# Fitting a Minibinder to Ureidoglycolate Hydrolase

A phenylalanine on a β-strand of ureidoglycolate hydrolase from Eubacteriales offered a binder both a ring to pack against and a backbone to pair with. A 71-residue minibinder was modelled against the site around it. All structures and outcomes described here were computed predictions, and none was measured in an experiment.

Target sequence: MREIVSKPLDREAFRPYGDFVDLLHIKQMDAMAGADNIFIPDLTTLRLDERMQASVCVARVSQCERIITAVEYHGFTSEGILPLDGDIDIFVGPSSFQVNPASIEAFRVPRGTFVRLNPGVLHGRQFVVDSQSVNVMILLPERTFGNDCVFTRLAESDQIKILL

Starting binder sequence: HRRLRLRTIIRRFELPKDVTSGDVNQIQHRVSEEVPPGAQLRNRWGPSEDPDKDDYTDLTITIVGLVDEDD

Predicted structure:
Amino acid sequence: MREIVSKPLDREAFRPYGDFVDLLHIKQMDAMAGADNIFIPDLTTLRLDERMQASVCVARVSQCERIITAVEYHGFTSEGILPLDGDIDIFVGPSSFQVNPASIEAFRVPRGTFVRLNPGVLHGRQFVVDSQSVNVMILLPERTFGNDCVFTRLAESDQIKILL
Amino acid sequence: HRRLRLRTIIRRFELPKDVTSGDVNQIQHRVSEEVPPGAQLRNRWGPSEDPDKDDYTDLTITIVGLVDEDD
């Protein structure tokens, strides 16, 4: 079983997979500010389906063995991931017809950091870091799990452990 | 000797219209356990094409994998 360590989010390292924004500590230089509030549009964008509604989902992620047993990707649309009340680890990789376990990386996503995954990026479940559970908002088009999801279960020899 | 070919298997499910994405996910998970690891499951979920079954939806799971011709 391959073992990996989550990396901090970094613009260069994450660029192949998507974008991220710390929503709790945003810089105000480009804000459309009023006297009593700050509004910052377009911090990141998601590629969504023109005919499907955007869907707000929640995943309650509990402590578990930190083993990647399955992977998925969405071929046409982005996925938004926002840990609401704790830090999580996510994993990502380039899609391919045959999954290459060596291409999978893990990243630490702090509470309040919004991650956009590009279409085609391998990912899967999230993992808690030091909390017993974390509520994670997921943003996708409605019915994506049934209509724009390519799912692959990994053989045991291809599974990956994310070390703390 | 490592000649590979595509193998495609189609599973079709007729589901009540009120089926949830969670139910579909559970079906996908069970199907994934019946096929070799590494195979891709690609889903299509939508209204039934049978006019007598407008209270139903159809889920098609297309399973795509590479197999050795000698296995």

That phenylalanine, target Phe151, lay against Gln28 and Ser32 of the binder's helix and paired its backbone with Leu41 of the binder's second strand. Farther along this strand, binder residues 43 to 45 met a short target helix around Gly146. The binder loop at residues 35 to 39 held target Arg153, while binder Leu6, Gln40, Val64 and Leu66 gathered around target Phe97.

Each trial mutated the current lead, initially this starting design.

## The binder loop and its surroundings

Trial 1 combined A39G and L66V, and predicted binding suffered. Binder Gly39 gained a backbone hydrogen bond with target Arg153, but the shorter Val66 lost hold of target Phe97 and Gln98, and binder Leu6 and Gln40 also left Phe97. Uncovering that ring may have outweighed the gains, although neither mutation was tested alone.

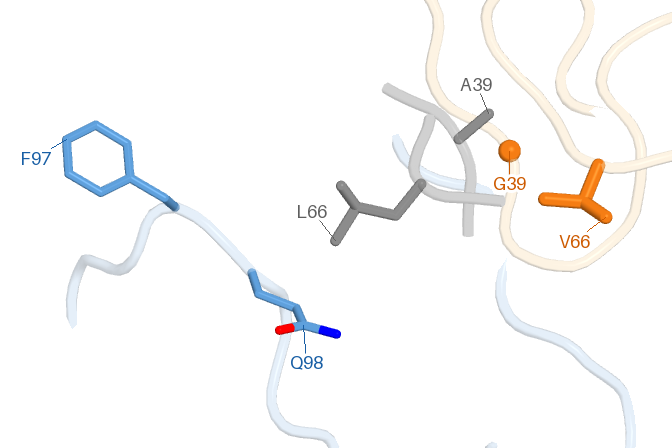
A39G and L66V with target Phe97 and Gln98, showing old side chains in gray, new ones in orange and target residues in blue. Dashes in these pictures mark polar contacts in a single prediction; the discussion ignores those that don't recur across predictions.

The outcome of Q28W with P37W in trial 2 was a large loss of predicted binding. Binder Gln28 had rested on target Phe151, and Pro37 on target Arg153 and Ala155. The variant could not be placed reliably, so crowding by the bulky indoles remained a conjecture.

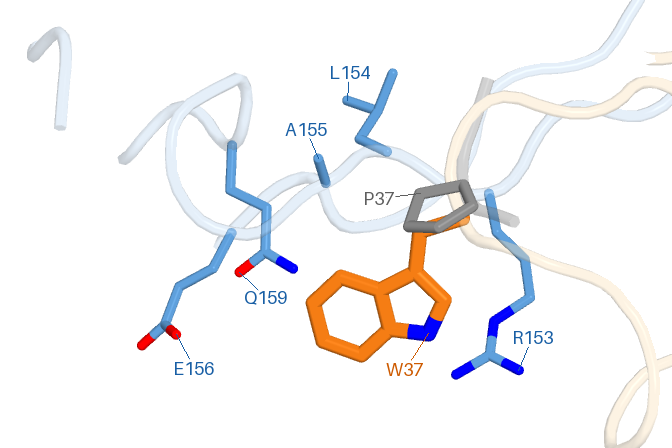
P37W with target Arg153, Leu154, Ala155, Glu156 and Gln159.

With A39S, in trial 3, the binder was predicted to bind much like the current lead. Serine, like alanine, only grazed target residues 151 to 153, and its hydroxyl found no steady partner there. The mutation was not kept.

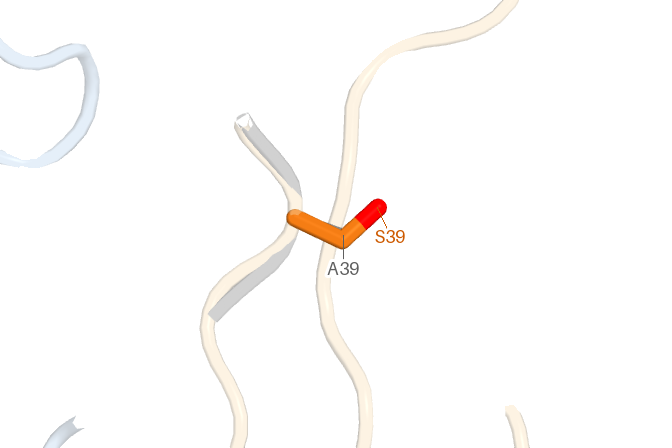
A39S, with no target residue close enough to be drawn.

In trial 4, S32Y with R44P sharply lowered computed affinity. No dependable bound arrangement emerged. Tyrosine may have been too large for the place of binder Ser32 against target Phe151. Proline, which lacks an amide hydrogen, may have disrupted the strand where binder Arg44 had paired with target Gly146.

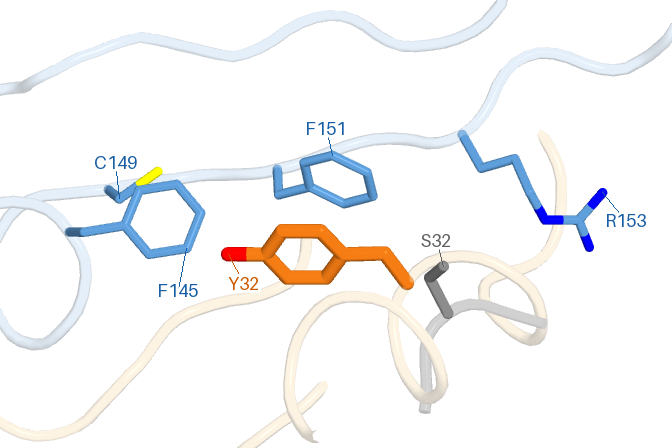
S32Y laid onto the earlier design's pose, with target Phe145, Cys149, Phe151 and Arg153.

Predicted binding for the P37D variant in trial 5 was weaker than for the current lead. Binder Asp37 traded packing on target Arg153 for a salt bridge with it, and touched target Leu154 and Ala155. An exposed charge pair perhaps could not repay the loss of proline's rigid, nonpolar ring.

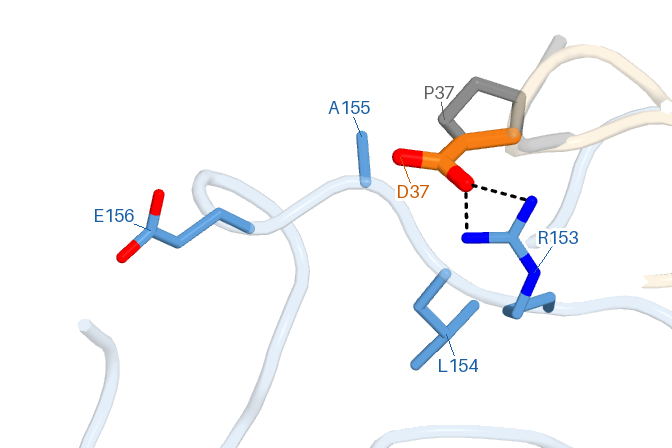
P37D with target Arg153, Leu154, Ala155 and Glu156.

## The binder sheet and the turn into it

Engineered into the current lead in trial 6, L66E preserved predicted binding. On the binder's third strand, Glu66 gave up packing against target Phe97 and Gln98 but hydrogen-bonded to Gln98, while binder Gln40 reached the backbone of target Ser96. These polar contacts may have supplied compensation that valine could not. Leu66 stayed.

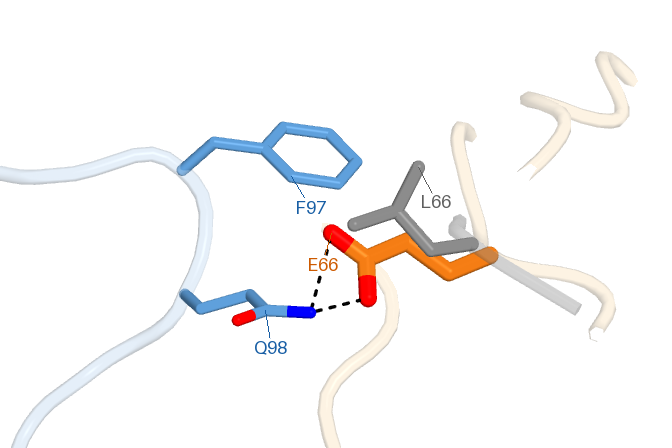
L66E with target Phe97 and Gln98.

Trial 7 paired N43Q with W45Q, and modelled binding was essentially unaffected. Binder Gln43 still bonded to the backbone of target Phe145. Gln45 lost tryptophan's contacts with target Arg143 and Asn147 but kept its backbone pairing with Gly146, suggesting that the large ring was dispensable. Neither mutation was retained.

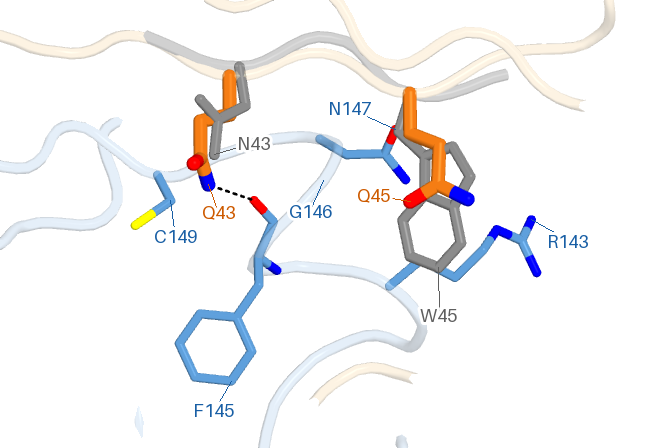
N43Q and W45Q with target Arg143, Phe145, Gly146, Asn147 and Cys149.

The outcome of G38L in trial 8 was a loss of predicted binding. Binder Leu38 kept the backbone bond with target Arg153 and added packing on target Thr152 and Leu154, so the contacts did not explain the decline. The turn possibly needed backbone angles that glycine adopts most easily.

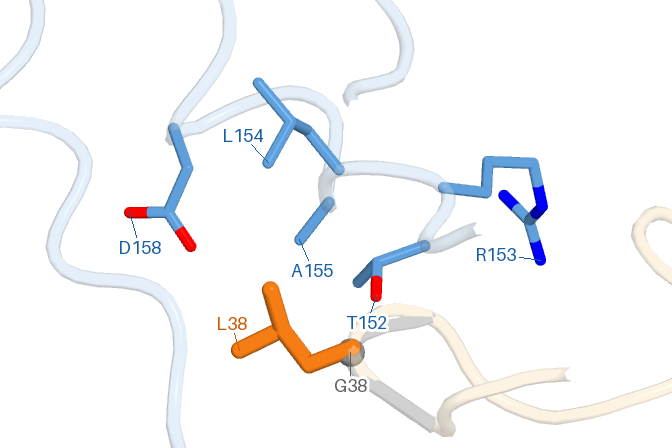
G38L with target Thr152, Arg153, Leu154, Ala155 and Asp158.

Carrying A39G and R44E in trial 9, the binder was predicted to hold far more loosely. Its position on the target became uncertain. Because Gly39 had allowed a defined complex in trial 1, suspicion fell on the charge reversal at binder position 44, although the arginine's only steady target contact had been a backbone bond with Gly146.

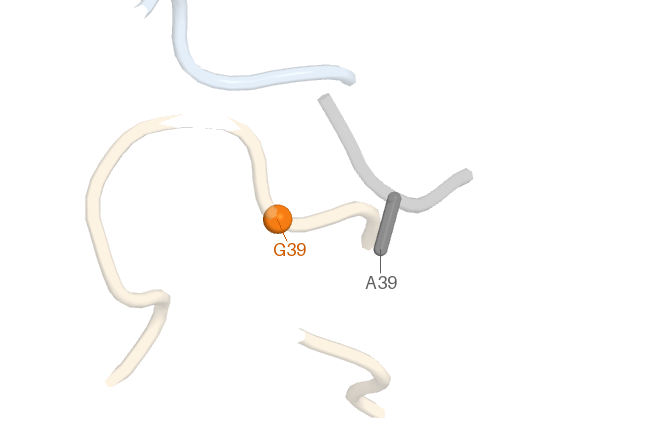
A39G, with no target residue near enough to be shown.

## Around the target's short helix

In trial 10, V24I with W45Y left computed affinity about the same. Ile24 on the binder helix reached target Phe145, which valine had only brushed. Binder Tyr45 lay against target Gly146 and Asn147 but lost the backbone pairing with Gly146, and binder Asn43 lost its bond to Phe145. Gains and losses may have cancelled, and the lead was unchanged.

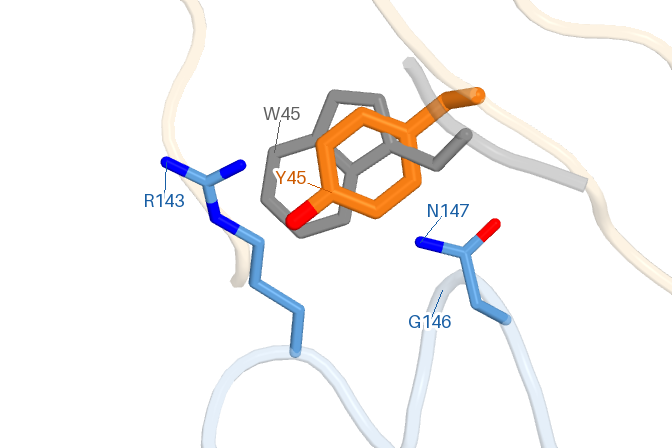
W45Y with target Arg143, Gly146 and Asn147.

Predicted binding for the variant with S21D and N25Y, in trial 11, was stronger than for the current lead. Neither binder helix position had previously engaged the target steadily. Asp21 now packed against target Arg143 and Phe145 and hydrogen-bonded to the backbone of Thr144, Phe145 and Gly146, as a carboxylate can when capping the start of a helix. Tyr25 settled against target Phe145, and binder Gln28 gained a bond to the backbone of target Cys149. Either mutation could have contributed, and both entered the new lead.

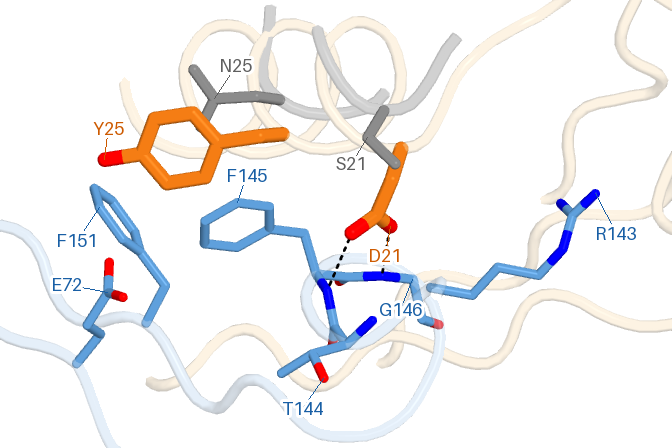
S21D and N25Y with target Glu72, Arg143, Thr144, Phe145, Gly146 and Phe151.

Engineered into this lead in trial 12, L41E and R44K greatly loosened predicted binding. No trustworthy complex remained. Binder residues 41 and 44 had paired through their backbones with target Phe151 and Gly146. Since lysine kept the positive charge, replacing a hydrophobic leucine with glutamate seemed the likelier cause, though this was not isolated.

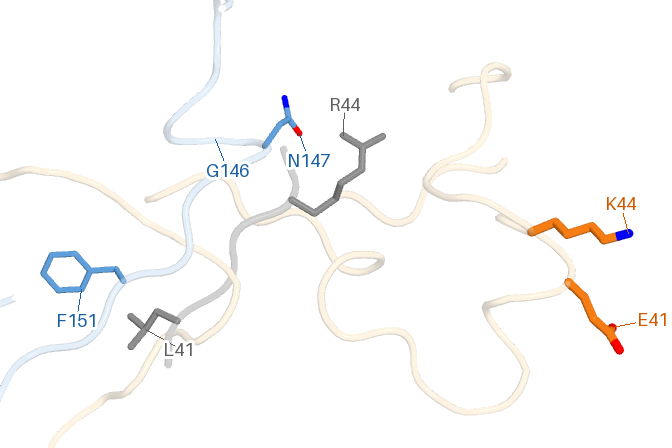
L41E and R44K laid onto the earlier design's pose, with target Gly146, Asn147 and Phe151.

Trial 13 introduced D21M, and predicted binding suffered. Binder Met21 still touched target Arg143 and Phe145 but made none of aspartate's hydrogen bonds, and binder Gln28 lost its bond to target Cys149. A long nonpolar side chain apparently suited this polar stretch of backbone poorly, and Asp21 stayed.

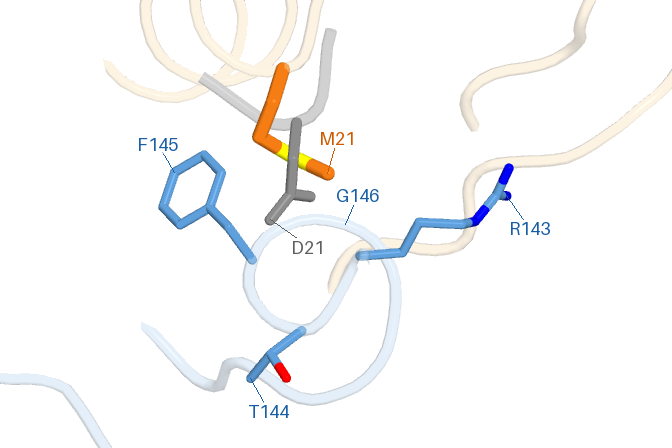
D21M with target Arg143, Thr144, Phe145 and Gly146.

## Along the target strand

The outcome of R42M with V64N in trial 14 was no real change in predicted binding. Binder Met42 lay against target Val150 as arginine had, plausibly because both offer a long aliphatic stem. Binder Asn64 maintained valine's contact with target Phe97. Neither was adopted.

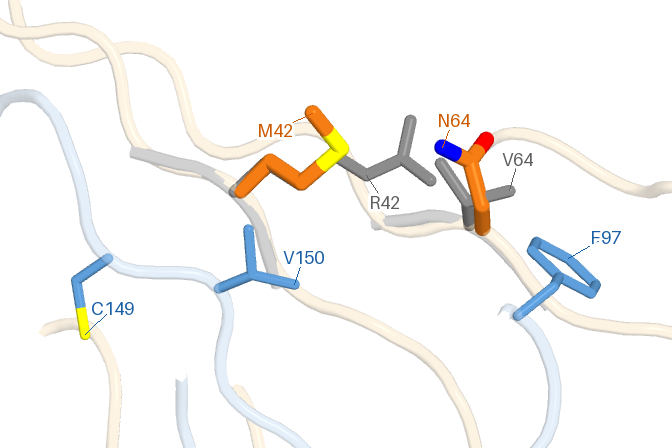
R42M and V64N with target Phe97, Cys149 and Val150.

With R3N and L41N, in trial 15, the binder was expected to bind far more weakly. It found no convincing placement. Binder Arg3 had made no lasting target contact, whereas Leu41 had paired with target Phe151. Together with trial 12, this suggested that the leucine side chain supported the pairing strand, perhaps by packing within the binder.

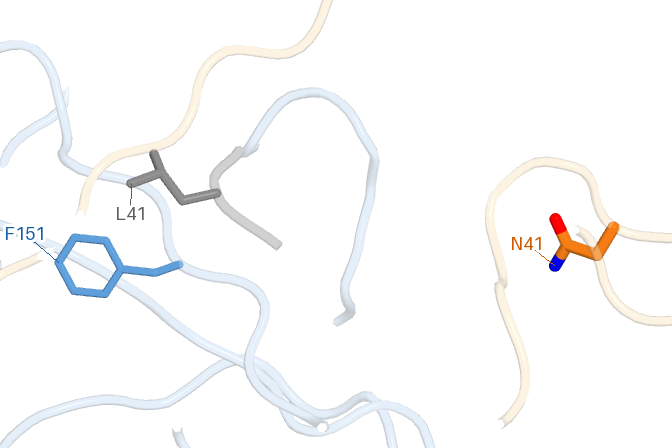
L41N laid onto the earlier design's pose, with target Phe151.

In trial 16, P37D with G38Q lowered computed affinity by a wide margin. Binder Asp37 again formed a salt bridge with target Arg153, and Gln38 kept its backbone pairing while reaching the backbone of target Val99. As in trials 5 and 8, the shape of the proline–glycine turn seemed to matter more than added contacts.

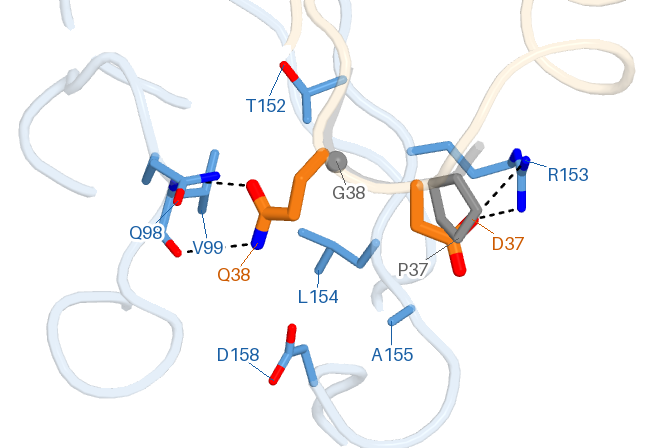
P37D and G38Q with target Gln98, Val99, Thr152, Arg153, Leu154 and Ala155.

## The binder helix and third strand

Predicted binding for the variant with D21S and Q28M, in trial 17, was level with the current lead. Binder Ser21 merely skimmed target Arg143, and Met28 stayed on target Phe151 without bonding to Cys149. Aspartate's hydrogen bonds were therefore not indispensable. Methionine may have compensated through better packing, or binder Tyr25 may have supplied much of the earlier gain. The pair was not kept.

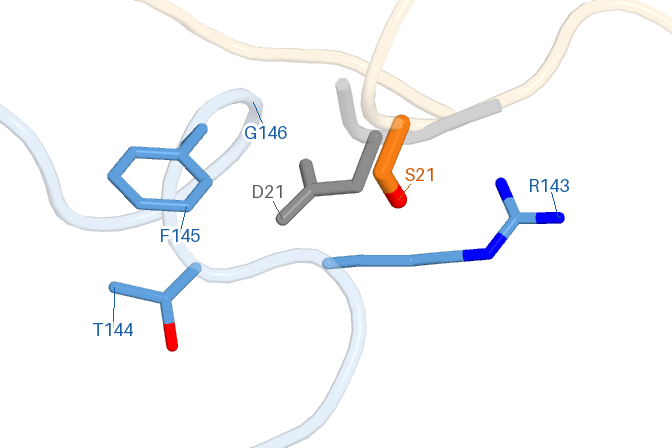
D21S with target Arg143, Thr144, Phe145 and Gly146.

Engineered into the current lead in trial 18, T57S tightened predicted binding and was carried forward. Neither threonine nor serine at this site on the binder's third strand touched the target steadily. Binder Tyr25 gained packing on target Glu72, while binder Tyr56 left target Arg143. A small repositioning was possible, but no direct contact explained the gain.

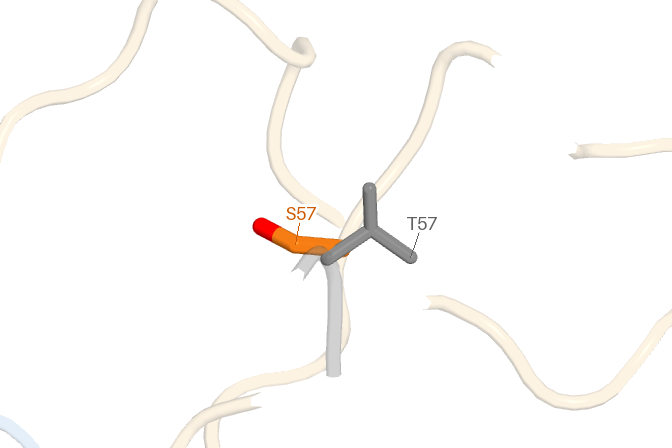
T57S, with no target residue within drawing distance.

## What the target asked of a binder

The best design carried S21D, N25Y and T57S and was predicted to bind far better than the start. In its confidently modelled interface, binder Tyr25 hydrogen-bonded to target Glu72 and lay against Phe145 and Cys149.

Final binder sequence: HRRLRLRTIIRRFELPKDVTDGDVYQIQHRVSEEVPPGAQLRNRWGPSEDPDKDDYSDLTITIVGLVDEDD

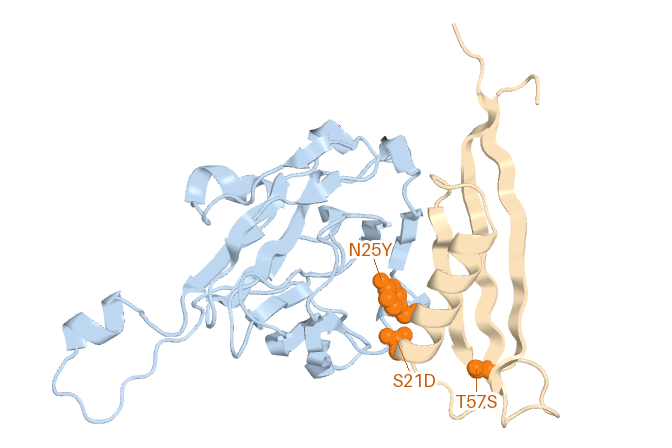
The final complex, with the target pale blue, the binder pale orange and side chains that differ from the start as orange spheres.

The predictions favored a binder whose backbone paired with target Arg153, Phe151 and Gly146 through positions 38, 41 and 44. They favored keeping Pro37 and Gly38 in the turn and, on evidence from paired mutations only, hydrophobic Leu41, Arg44 and a small residue at 32. On the binder helix, they favored an aromatic residue at 25 against target Phe145, together with aspartate at 21. Serine served at 21 when methionine replaced Gln28 against target Phe151.

Binder positions 42, 43, 45, 64 and 66 accepted some substitutions, as did 24 and 39. The predictions disfavored methionine at 21, replacements in the proline–glycine turn, and the combinations that put polar residues at 41, bulky rings at 28 or 32, proline or glutamate at 44, or glycine at 39 with valine at 66. New contacts did not by themselves ensure stronger predicted binding.